# Reviewing a minibinder against a MarR family transcriptional regulator

The target is a MarR family transcriptional regulator from Actinomycetota.

Target sequence: MTREPVDEVARIVTAWRRERPDLDVRPMEVLSRVSRLARHLDLARRATFAESGLETWEFDVLSALRRQGEPYRMSPGALLTETLVTSGTMTNRIDRLVEHGLVHRMPSPDDRRGVLVELTEEGLARVDAALELLLQAEEGLLTGLTEADVRHLADLLRDVLAPFDAS

Starting binder sequence: SDELKEAVRSILENVPPSERTDAELALLDFLDAAEEAVDEYGGGPAAAAALDLISESKNIVLSFYRKNPSWYRKVFGQ

Folding the sequences together gives this model.
């Protein structure tokens, strides 16, 4: 009788060990669970942002501005670095954020033809509220782990992710 | 029109519970791609209407997710 909690990944791994005892399937124990967690996190994050009246891409833009610190400004070019969209898509997305009252455009004081994008007071309040809910949801996912386990898991995931980050 | 929203509801009402997470993510991925395509080609009343319909359709998907008696309801519900 096993003493392990049985989840779907455990059942899959057990079946593969039975059918292919010649293969080392231990990577599935970690990476299949990471993949399943990522899918649940994606849905939970989208639902969380929707509680704050935000799409995921809206949160991404607003949070990029928020992380700059006061006065919460970035050029559209710097915002493109934060995303994988075209400059045309970013222009239209900034327009939609302006229409929603979450950002405004202003002339760049340092570039004669440049504009900057800046959080409004409503944009700042909205992204701060969304971040608080996101962190509450994410803490809920980590319930049952000790703080030492959370730190260790974060370190291990950083190591696995390193080849993809190229930095 | 309401055809996209009704299609989203029909798909989610007919998937087995074991496939629901996959169906929700697939629909959201499709709707995100549609939104990005509309954003890329720019504004106008037709584009604005399409974006509203896409947003409403995403909210339908998320309403099905929220009905799941799971971790999400423990954090955000009762």
């Amino acid at each position: 009788m096993t003493r392990e909690p049985v989840d779907e990944v455990a059942r899959i791994v057990t079946a593969w060990r039975r059918e292919r005892p010649d293969l080392d399937v231990r990577p599935m124990e970690v990476l299949s669970r990471v993949s399943r967690l990522a899918r649940h996190l994606d849905l939970a994050r989208r639902a969380t942002f929707a509680e704050s009246g935000l799409e995921t891409w809206e949160f991404d833009v607003l949070s990029a501005l928020r992380r700059q610190g006061e006065p919460y400004r970035m050029s559209p070019g710097a915002l493109l670095t934060e995303t994988l969209v075209t400059s045309g898509t970013m222009t239209n997305r900034i327009d939609r954020l302006v229409e929603h009252g979450l950002v405004h455009r202003m002339p760049s004081p340092d570039d004669r033809r440049g504009v900057l994008v800046e959080l409004t007071e409503e944009g700042l309040a909205r992204v701060d509220a969304a971040l608080e809910l996101l962190l509450q949801a994410e803490e809920g996912l980590l319930t049952g782990l000790t703080e030492a386990d959370v730190r260790h898991l974060a370190d291990l995931l950083r190591d696995v992710l390193a080849p993809f980050d190229a930095s | 029109s309401d055809e996209l929203k009704e299609a989203v509801r029909s798909i989610l009402e007919n998937v087995p519970p074991s496939e629901r997470t996959d169906a929700e993510l697939a629909l959201l991925d499709f709707l995100d791609a549609a939104e990005e395509a509309v954003d890329e080609y720019g504004g106008g009343p037709a584009a604005a209407a399409a974006l509203d319909l896409i947003s409403e359709s995403k909210n339908i998907v998320l309403s099905f997710y929220r009905k799941n008696p799971s971790w999400y309801r423990k954090v955000f519900g009762q």

All structures and binding outcomes here are computed predictions, not laboratory measurements.

## Step 1: L28K/L51F

The modeled change is L28K/L51F, and it appears to impair binding severely. In the starting binder, L28 on helix 2 rests against target R46, and L51 on helix 3 against target R96. The variant cannot be placed reliably, so its contacts are unknown. A lysine beside an arginine may be repelled, but neither swap is tested alone. The starting design remains the parent sequence.

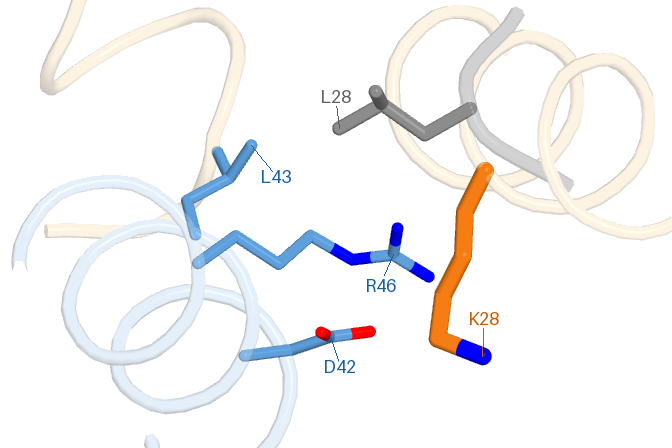
L28K, laid onto the earlier design's pose near target D42, L43 and R46, with the old side chain gray, the new one orange and target residues blue. Only one of the repeated predictions is pictured each time, with dashes for its possible hydrogen bonds; only those that persist from model to model count as bonds in the text.

## Step 2: D22Y/D29H/R66H/V75Y

Given D22Y/D29H/R66H/V75Y, the binder is predicted to bind worse. Y22 loses the salt bridge to target R39, H29 trades one with target R46 for a hydrogen bond to target D42, and H66 gives up a hydrogen bond to the backbone of target A47. Y75 reaches target G140 and L141 instead of A137, which perhaps cannot repay the lost charge pairs. The swaps are dropped.

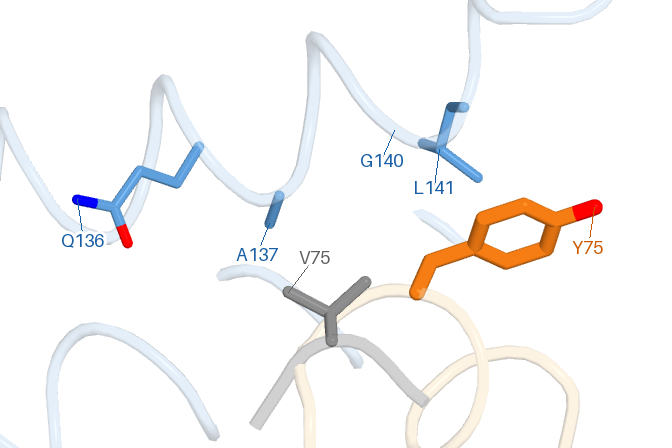
V75Y beside target Q136, A137, G140 and L141.

## Step 3: T21E/D39A/L51W/R66M

It would seem that T21E/D39A/L51W/R66M leaves predicted affinity higher. Where L51 meets only target R96, W51 spreads across target W57, N92, R93 and R96; a broad indole ring suits both aromatic neighbors and the flat ends of arginines. A39 gives up salt bridges to target R93 and R96 but keeps the backbone hydrogen bond to target N92. Both arginines find other partners, as binder E35 moves from R96 to R93 and binder D52 and S55 engage R96.

Elsewhere, E21 adds a hydrogen bond to target H40, and M66 lies against target A47 and E51. The tryptophan is a plausible contributor, though the credit cannot be divided. This variant becomes the parent sequence.

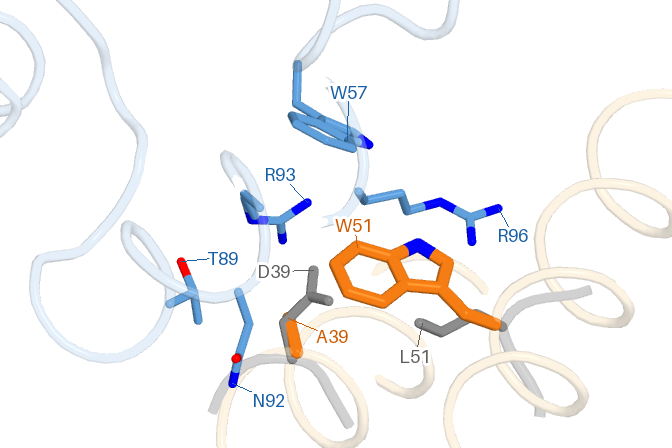
D39A and L51W among target W57, T89, N92, R93 and R96.

## Step 4: E35K/E40N/D52E/V75N

For E35K/E40N/D52E/V75N, the predicted call is much weaker binding. In the parent sequence, E35 bonds with target W57 and R93 and D52 pairs with target R96, while E40 and V75 only graze the surface. No dependable arrangement emerges for the variant. Reversing a charge next to target R93 is a reasonable suspect, and the parent sequence stays.

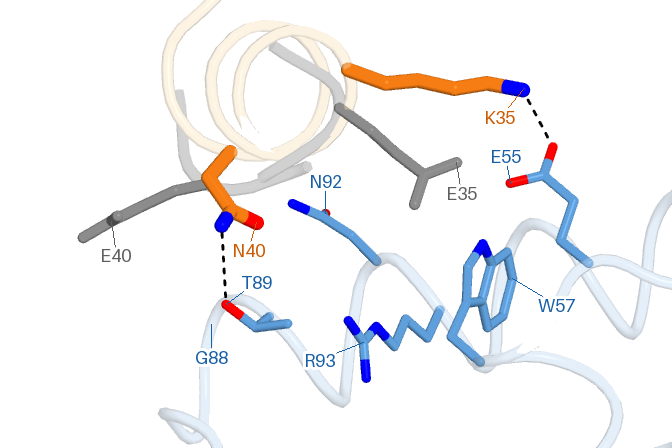
E40N and E35K with target E55, W57, G88, T89, N92 and R93.

## Step 5: E36Q/E40K/L62M/Y65I

Modeled here is E36Q/E40K/L62M/Y65I, which appears to weaken binding greatly. Beforehand, binder E36 bonds with target T86 and R93, while binder L62 and Y65 together cover target L43, A44, R46 and A47. Where the variant sits is uncertain. Neutralizing the acid and removing the ring could loosen separate parts of the interface at once. Nothing is carried forward.

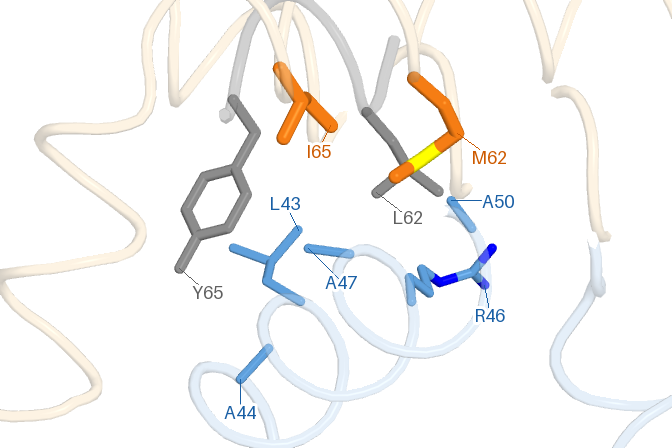
L62M and Y65I with target L43, A44, R46, A47 and A50.

## Step 6: E24Y/A50E/K67E

With E24Y/A50E/K67E, the binder is expected to bind better. E24 hardly reaches target L43, whereas Y24 settles against it, and a ring is a more natural neighbor for leucine than a carboxylate. Binder positions 50 and 67 make no lasting contact before or after, although their swaps make the binder more negative.

Binder G42 also gains a backbone hydrogen bond to target N92, and binder D29 loses both its salt bridge to target R46 and its unfavorable closeness to target D42. Any of these shifts may contribute. All three swaps enter the parent sequence.

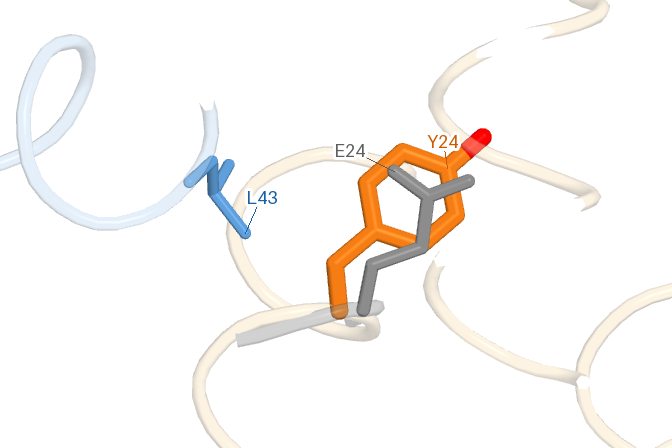
E24Y beside target L43.

## Step 7: L25F/W51F/D52E

L25F/W51F/D52E would seem to leave computed affinity far lower. F25 meets target R39, D42 and L43 just as the leucine does. The smaller ring at binder position 51, however, loses target W57 and R93, and E52 fails to keep the salt bridge to target R96 despite its unchanged charge. This suggests that size and reach matter around these arginines. The swaps are discarded.

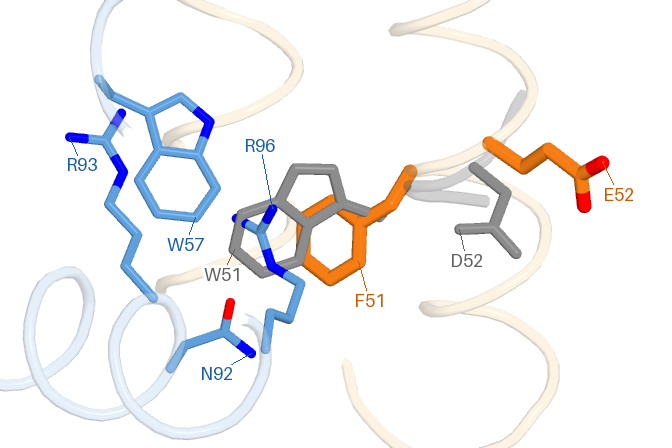
W51F and D52E with target W57, N92, R93 and R96.

## Step 8: R20K/A39D/P45D

Next is R20K/A39D/P45D, and the prediction is sharply reduced binding. Restoring D39 brings back a salt bridge to target R93, but binder E36 loses its hold on target T86, T89 and R93. The two acids may compete for one arginine. Binder positions 20 and 45 have no stable target contact in either form, though they could influence the fold. The parent sequence is unchanged.

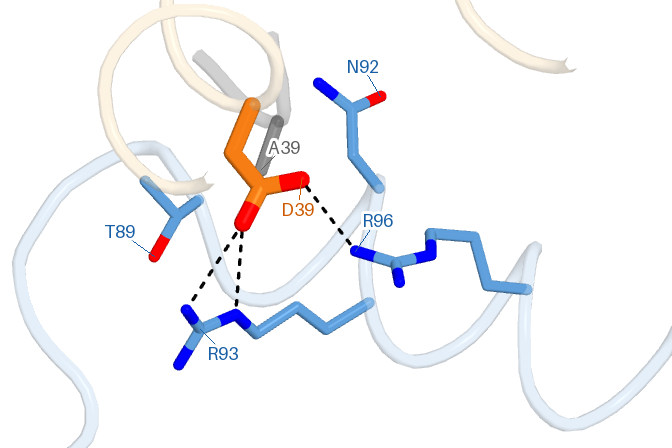
A39D near target T89, N92, R93 and R96.

## Step 9: E21T/E36A

When E21T/E36A is modeled, it appears to impair binding. T21 loses the hydrogen bond to target H40 and only brushes target L43, while A36 gives up target T86, T89 and R93. Binder E40 takes over the two threonines but forms no replacement salt bridge, and binder A39 slips from target T89 and R93. Both new side chains may simply be too short, and neither is kept.

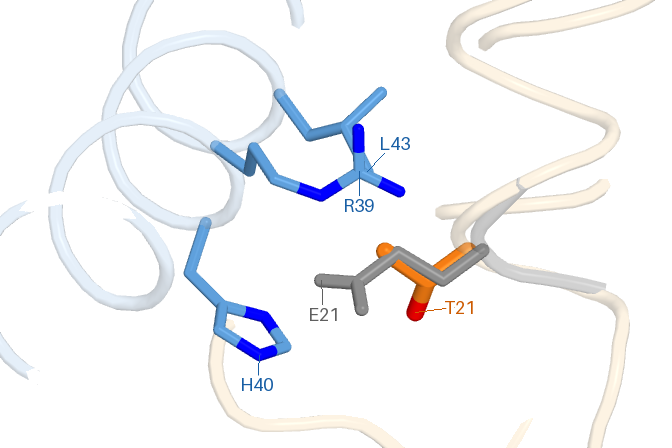
E21T near target R39, H40 and L43.

## Step 10: D29Y/N59Q/Y65R

A binder given D29Y/N59Q/Y65R is predicted to bind far worse. Y65 covers target L43, A44 and A47, whereas R65 retains only L43; a charged side chain probably suits this nonpolar patch poorly. Y29 gains a hydrogen bond to target D42 and binder position 59 stays marginal, but binder E21 and E36 lose hydrogen bonds to target H40 and T86. The parent sequence stands.

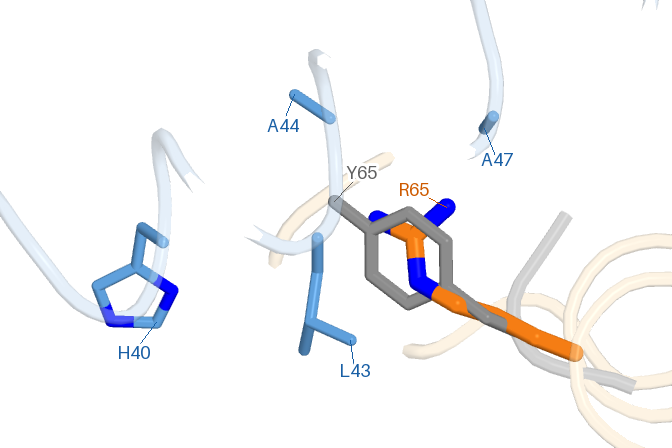
Y65R with target H40, L43, A44 and A47.

## Step 11: A34L/P69N

It would seem that A34L/P69N raises predicted affinity. Neither binder position 34, in helix 2, nor 69, in a loop, is in steady contact with the target before or after, so direct contacts do not explain the result. On helix 4, binder W71 gains target G140, and binder V75 settles against target Q136 with a backbone hydrogen bond. Meanwhile binder G42 and L62 let go of target N92 and A47, respectively. A small internal rearrangement is possible. Both swaps join the parent sequence.

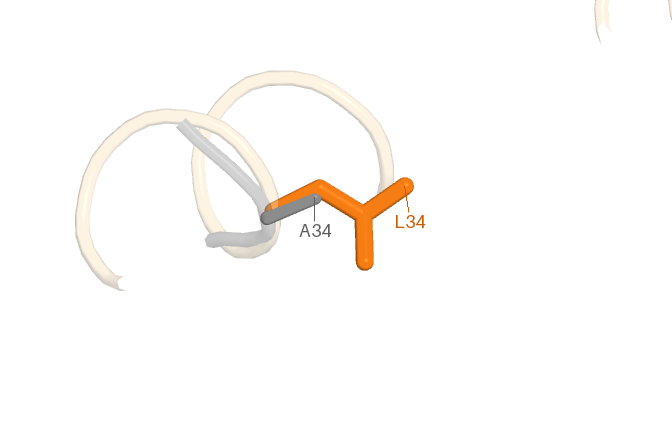
A34L, with no target residue close enough to be drawn.

## Step 12: W51Y/Y72F/V75I

The predicted call on W51Y/Y72F/V75I is reduced binding. Y51 hydrogen-bonds to target N92 and still meets target R96, but loses target W57 and R93, as phenylalanine does in step 7. F72 lacks the hydroxyl that bonds to target E51, while I75 preserves the backbone bond to target Q136. Either aromatic swap could account for the decline, and the variant is set aside.

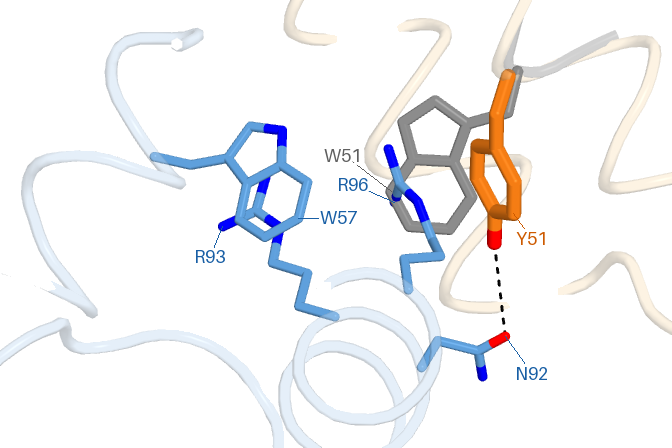
W51Y among target W57, N92, R93 and R96.

## Step 13: Y24F/S55A/K58E/Y72A

This step models Y24F/S55A/K58E/Y72A, which appears to impair binding heavily. F24 still leans on target L43, but A55 cannot make the serine's hydrogen bonds to target E55 and R96. K58E turns a salt bridge with target E55 into a meeting of like charges, and A72 loses target A44, A47 and E51. These losses probably add up, and the parent sequence is retained.

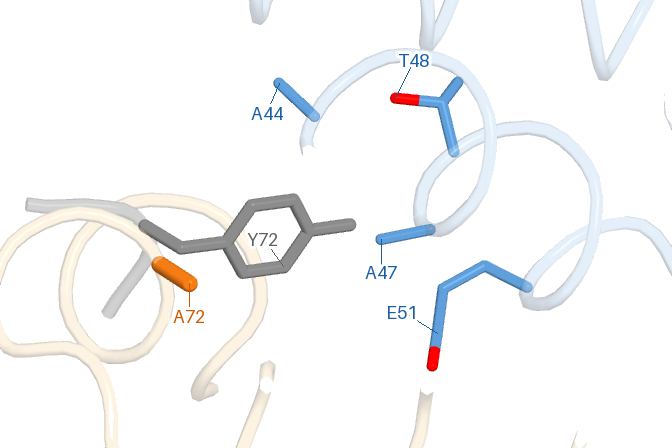
Y72A with target A44, A47, T48 and E51.

## Step 14: A39Q/L62F/Y72H/V75L

If the binder receives A39Q/L62F/Y72H/V75L, it is expected to bind much worse. Q39 adds a hydrogen bond to target R93, and F62 adds contact with target A47. Against that, H72 keeps only target A44, L75 loses the backbone bond to target Q136, and binder E35 and E36 lose bonds to target W57, R93 and T86. A larger residue at binder position 39 may be displacing its neighbors. The swaps are not adopted.

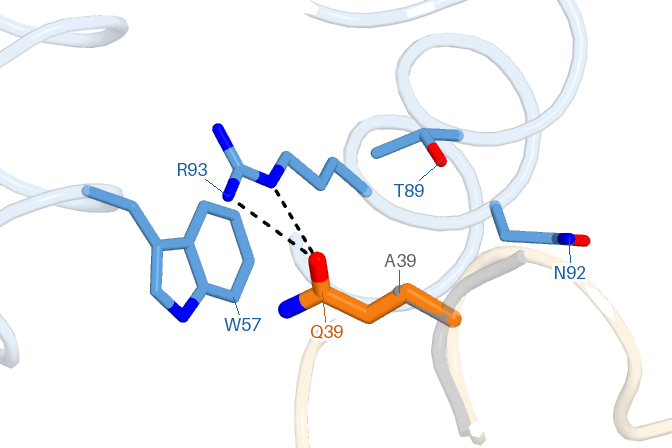
A39Q near target W57, T89, N92 and R93.

## Step 15: E21Y/L28V/E35S

E21Y/L28V/E35S seems to leave modeled affinity much lower. E21 now meets only target L43, and Y21 adds contact and hydrogen bonds with target R39 and H40. V28 stays against target R46. S35, however, loses the glutamate's bonds to target W57 and R93, which may outweigh the extra contact at binder position 21. The parent sequence stays.

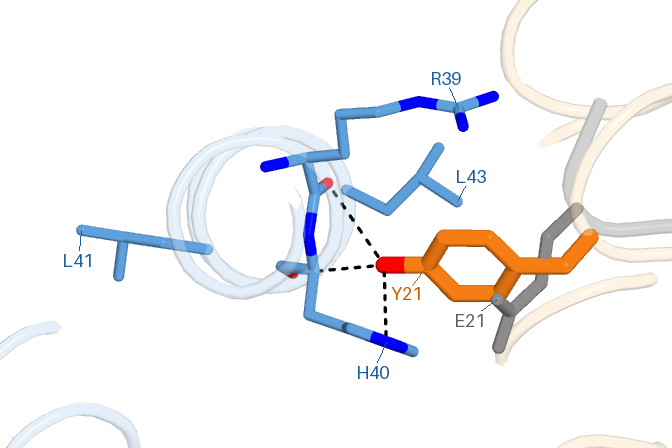
E21Y beside target R39, H40, L41 and L43.

## Step 16: E21Q/Y65S

For E21Q/Y65S, the prediction is a large drop in binding. Q21 exchanges contact with target L43 for a hydrogen bond to target H40. S65 scarcely reaches target L43 and leaves target A44 and A47, while binder M66, V75 and F76 also lose contacts. Removing the ring from this nonpolar patch is the likelier cause, though it is not isolated. Both swaps are dropped.

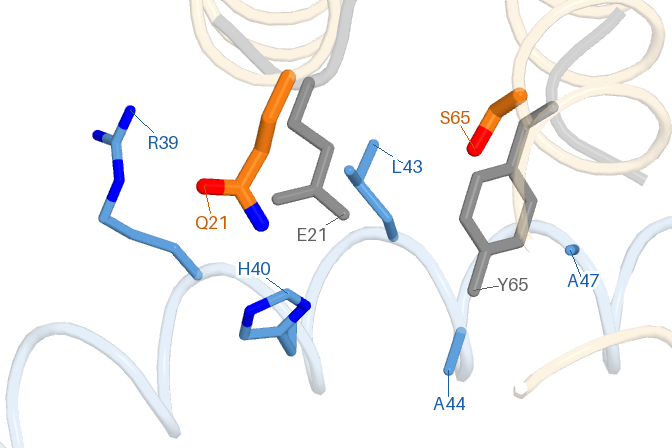
Y65S and E21Q with target R39, H40, L43, A44 and A47.

## Step 17: K58N/Y65S

The modeled pair is K58N/Y65S, and it appears to damage binding severely. Along with the ring that covers target L43, A44 and A47, it removes the positive charge that pairs with target E55. The variant has no trustworthy placement, so blaming those losses is an inference from the parent sequence, which is kept.

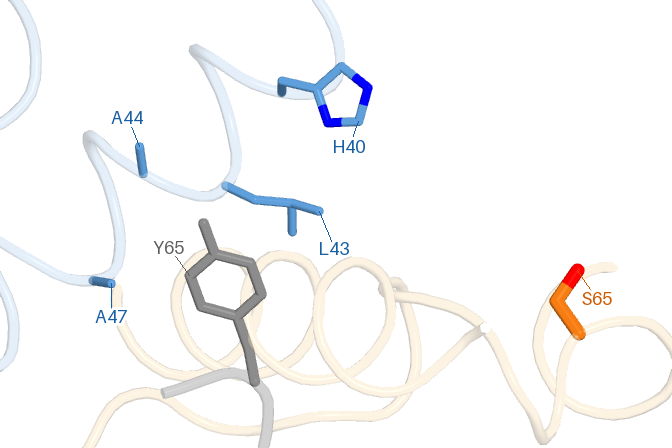
Y65S, laid onto the earlier design's pose near target H40, L43, A44 and A47.

## Step 18: E35N/A39E/E40T/V75Y

Given E35N/A39E/E40T/V75Y, the binder is predicted to bind far more weakly. N35 loses target W57 and R93. E39 forms its own salt bridge with that arginine, but binder W51 loses target N92 and R93, and binder E36 its bond to target T86. T40 gives up only glancing contacts, and Y75 adds target G140 and T143. Disruption around target R93 is a plausible explanation. The swaps are discarded.

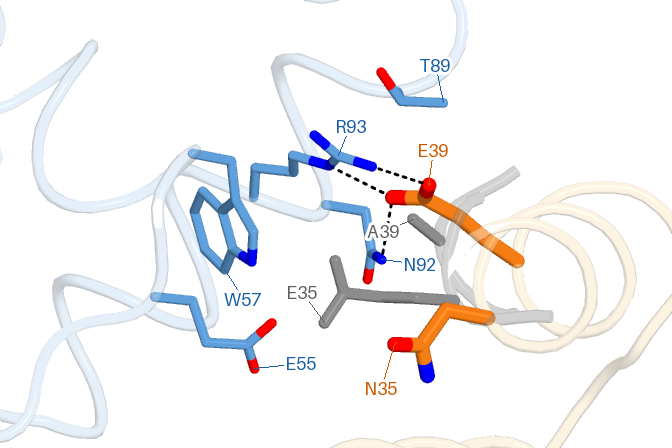
A39E and E35N with target E55, W57, T89, N92 and R93.

## The resulting design

The best design is the parent sequence from step 11, predicted to bind far better than the start. It carries T21E/E24Y/A34L/D39A/A50E/L51W/R66M/K67E/P69N.

Final sequence: SDELKEAVRSILENVPPSEREDAYLALLDFLDALEEAVAEYGGGPAAAAEWDLISESKNIVLSFYMENNSWYRKVFGQ

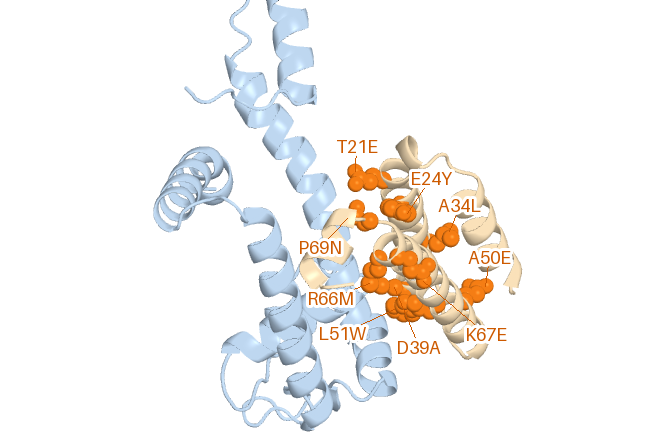
The whole final complex, with the target pale blue, the binder pale orange and side chains that differ from the start as orange spheres.

## What this target wants from a binder

Every step combines swaps, so preferences at single positions are inferred.

Around target W57, N92, R93 and R96, the predictions favor a broad tryptophan at binder position 51, supported by the acids E35, E36 and D52, with a small alanine at 39. Variants with phenylalanine or tyrosine at 51 fare worse, as do those replacing A39 with aspartate, glutamate or glutamine, even though these bond to target R93.

Along target L43, A44 and A47, they favor aromatic and nonpolar cover, especially binder Y65, accompanied by Y24, L25, M66 and Y72, whose hydroxyl also reaches target E51. Binder L28 and L62 lie against target R46, and binder W71, V75 and F76 extend the interface to the target's stretch from L133 to L141.

The favored designs also keep complementary charges: binder D22 with target R39, binder D32 with target R46, and binder K58, aided by a hydrogen bond from S55, with target E55. Binder positions away from the interface, such as 34 and 69, can matter too.

The predictions argue against shrinking the aromatics at binder positions 51, 65 and 72, placing a charge at 65, putting lysines beside the target's arginines, and removing or reversing the charges at 35, 36 and 58.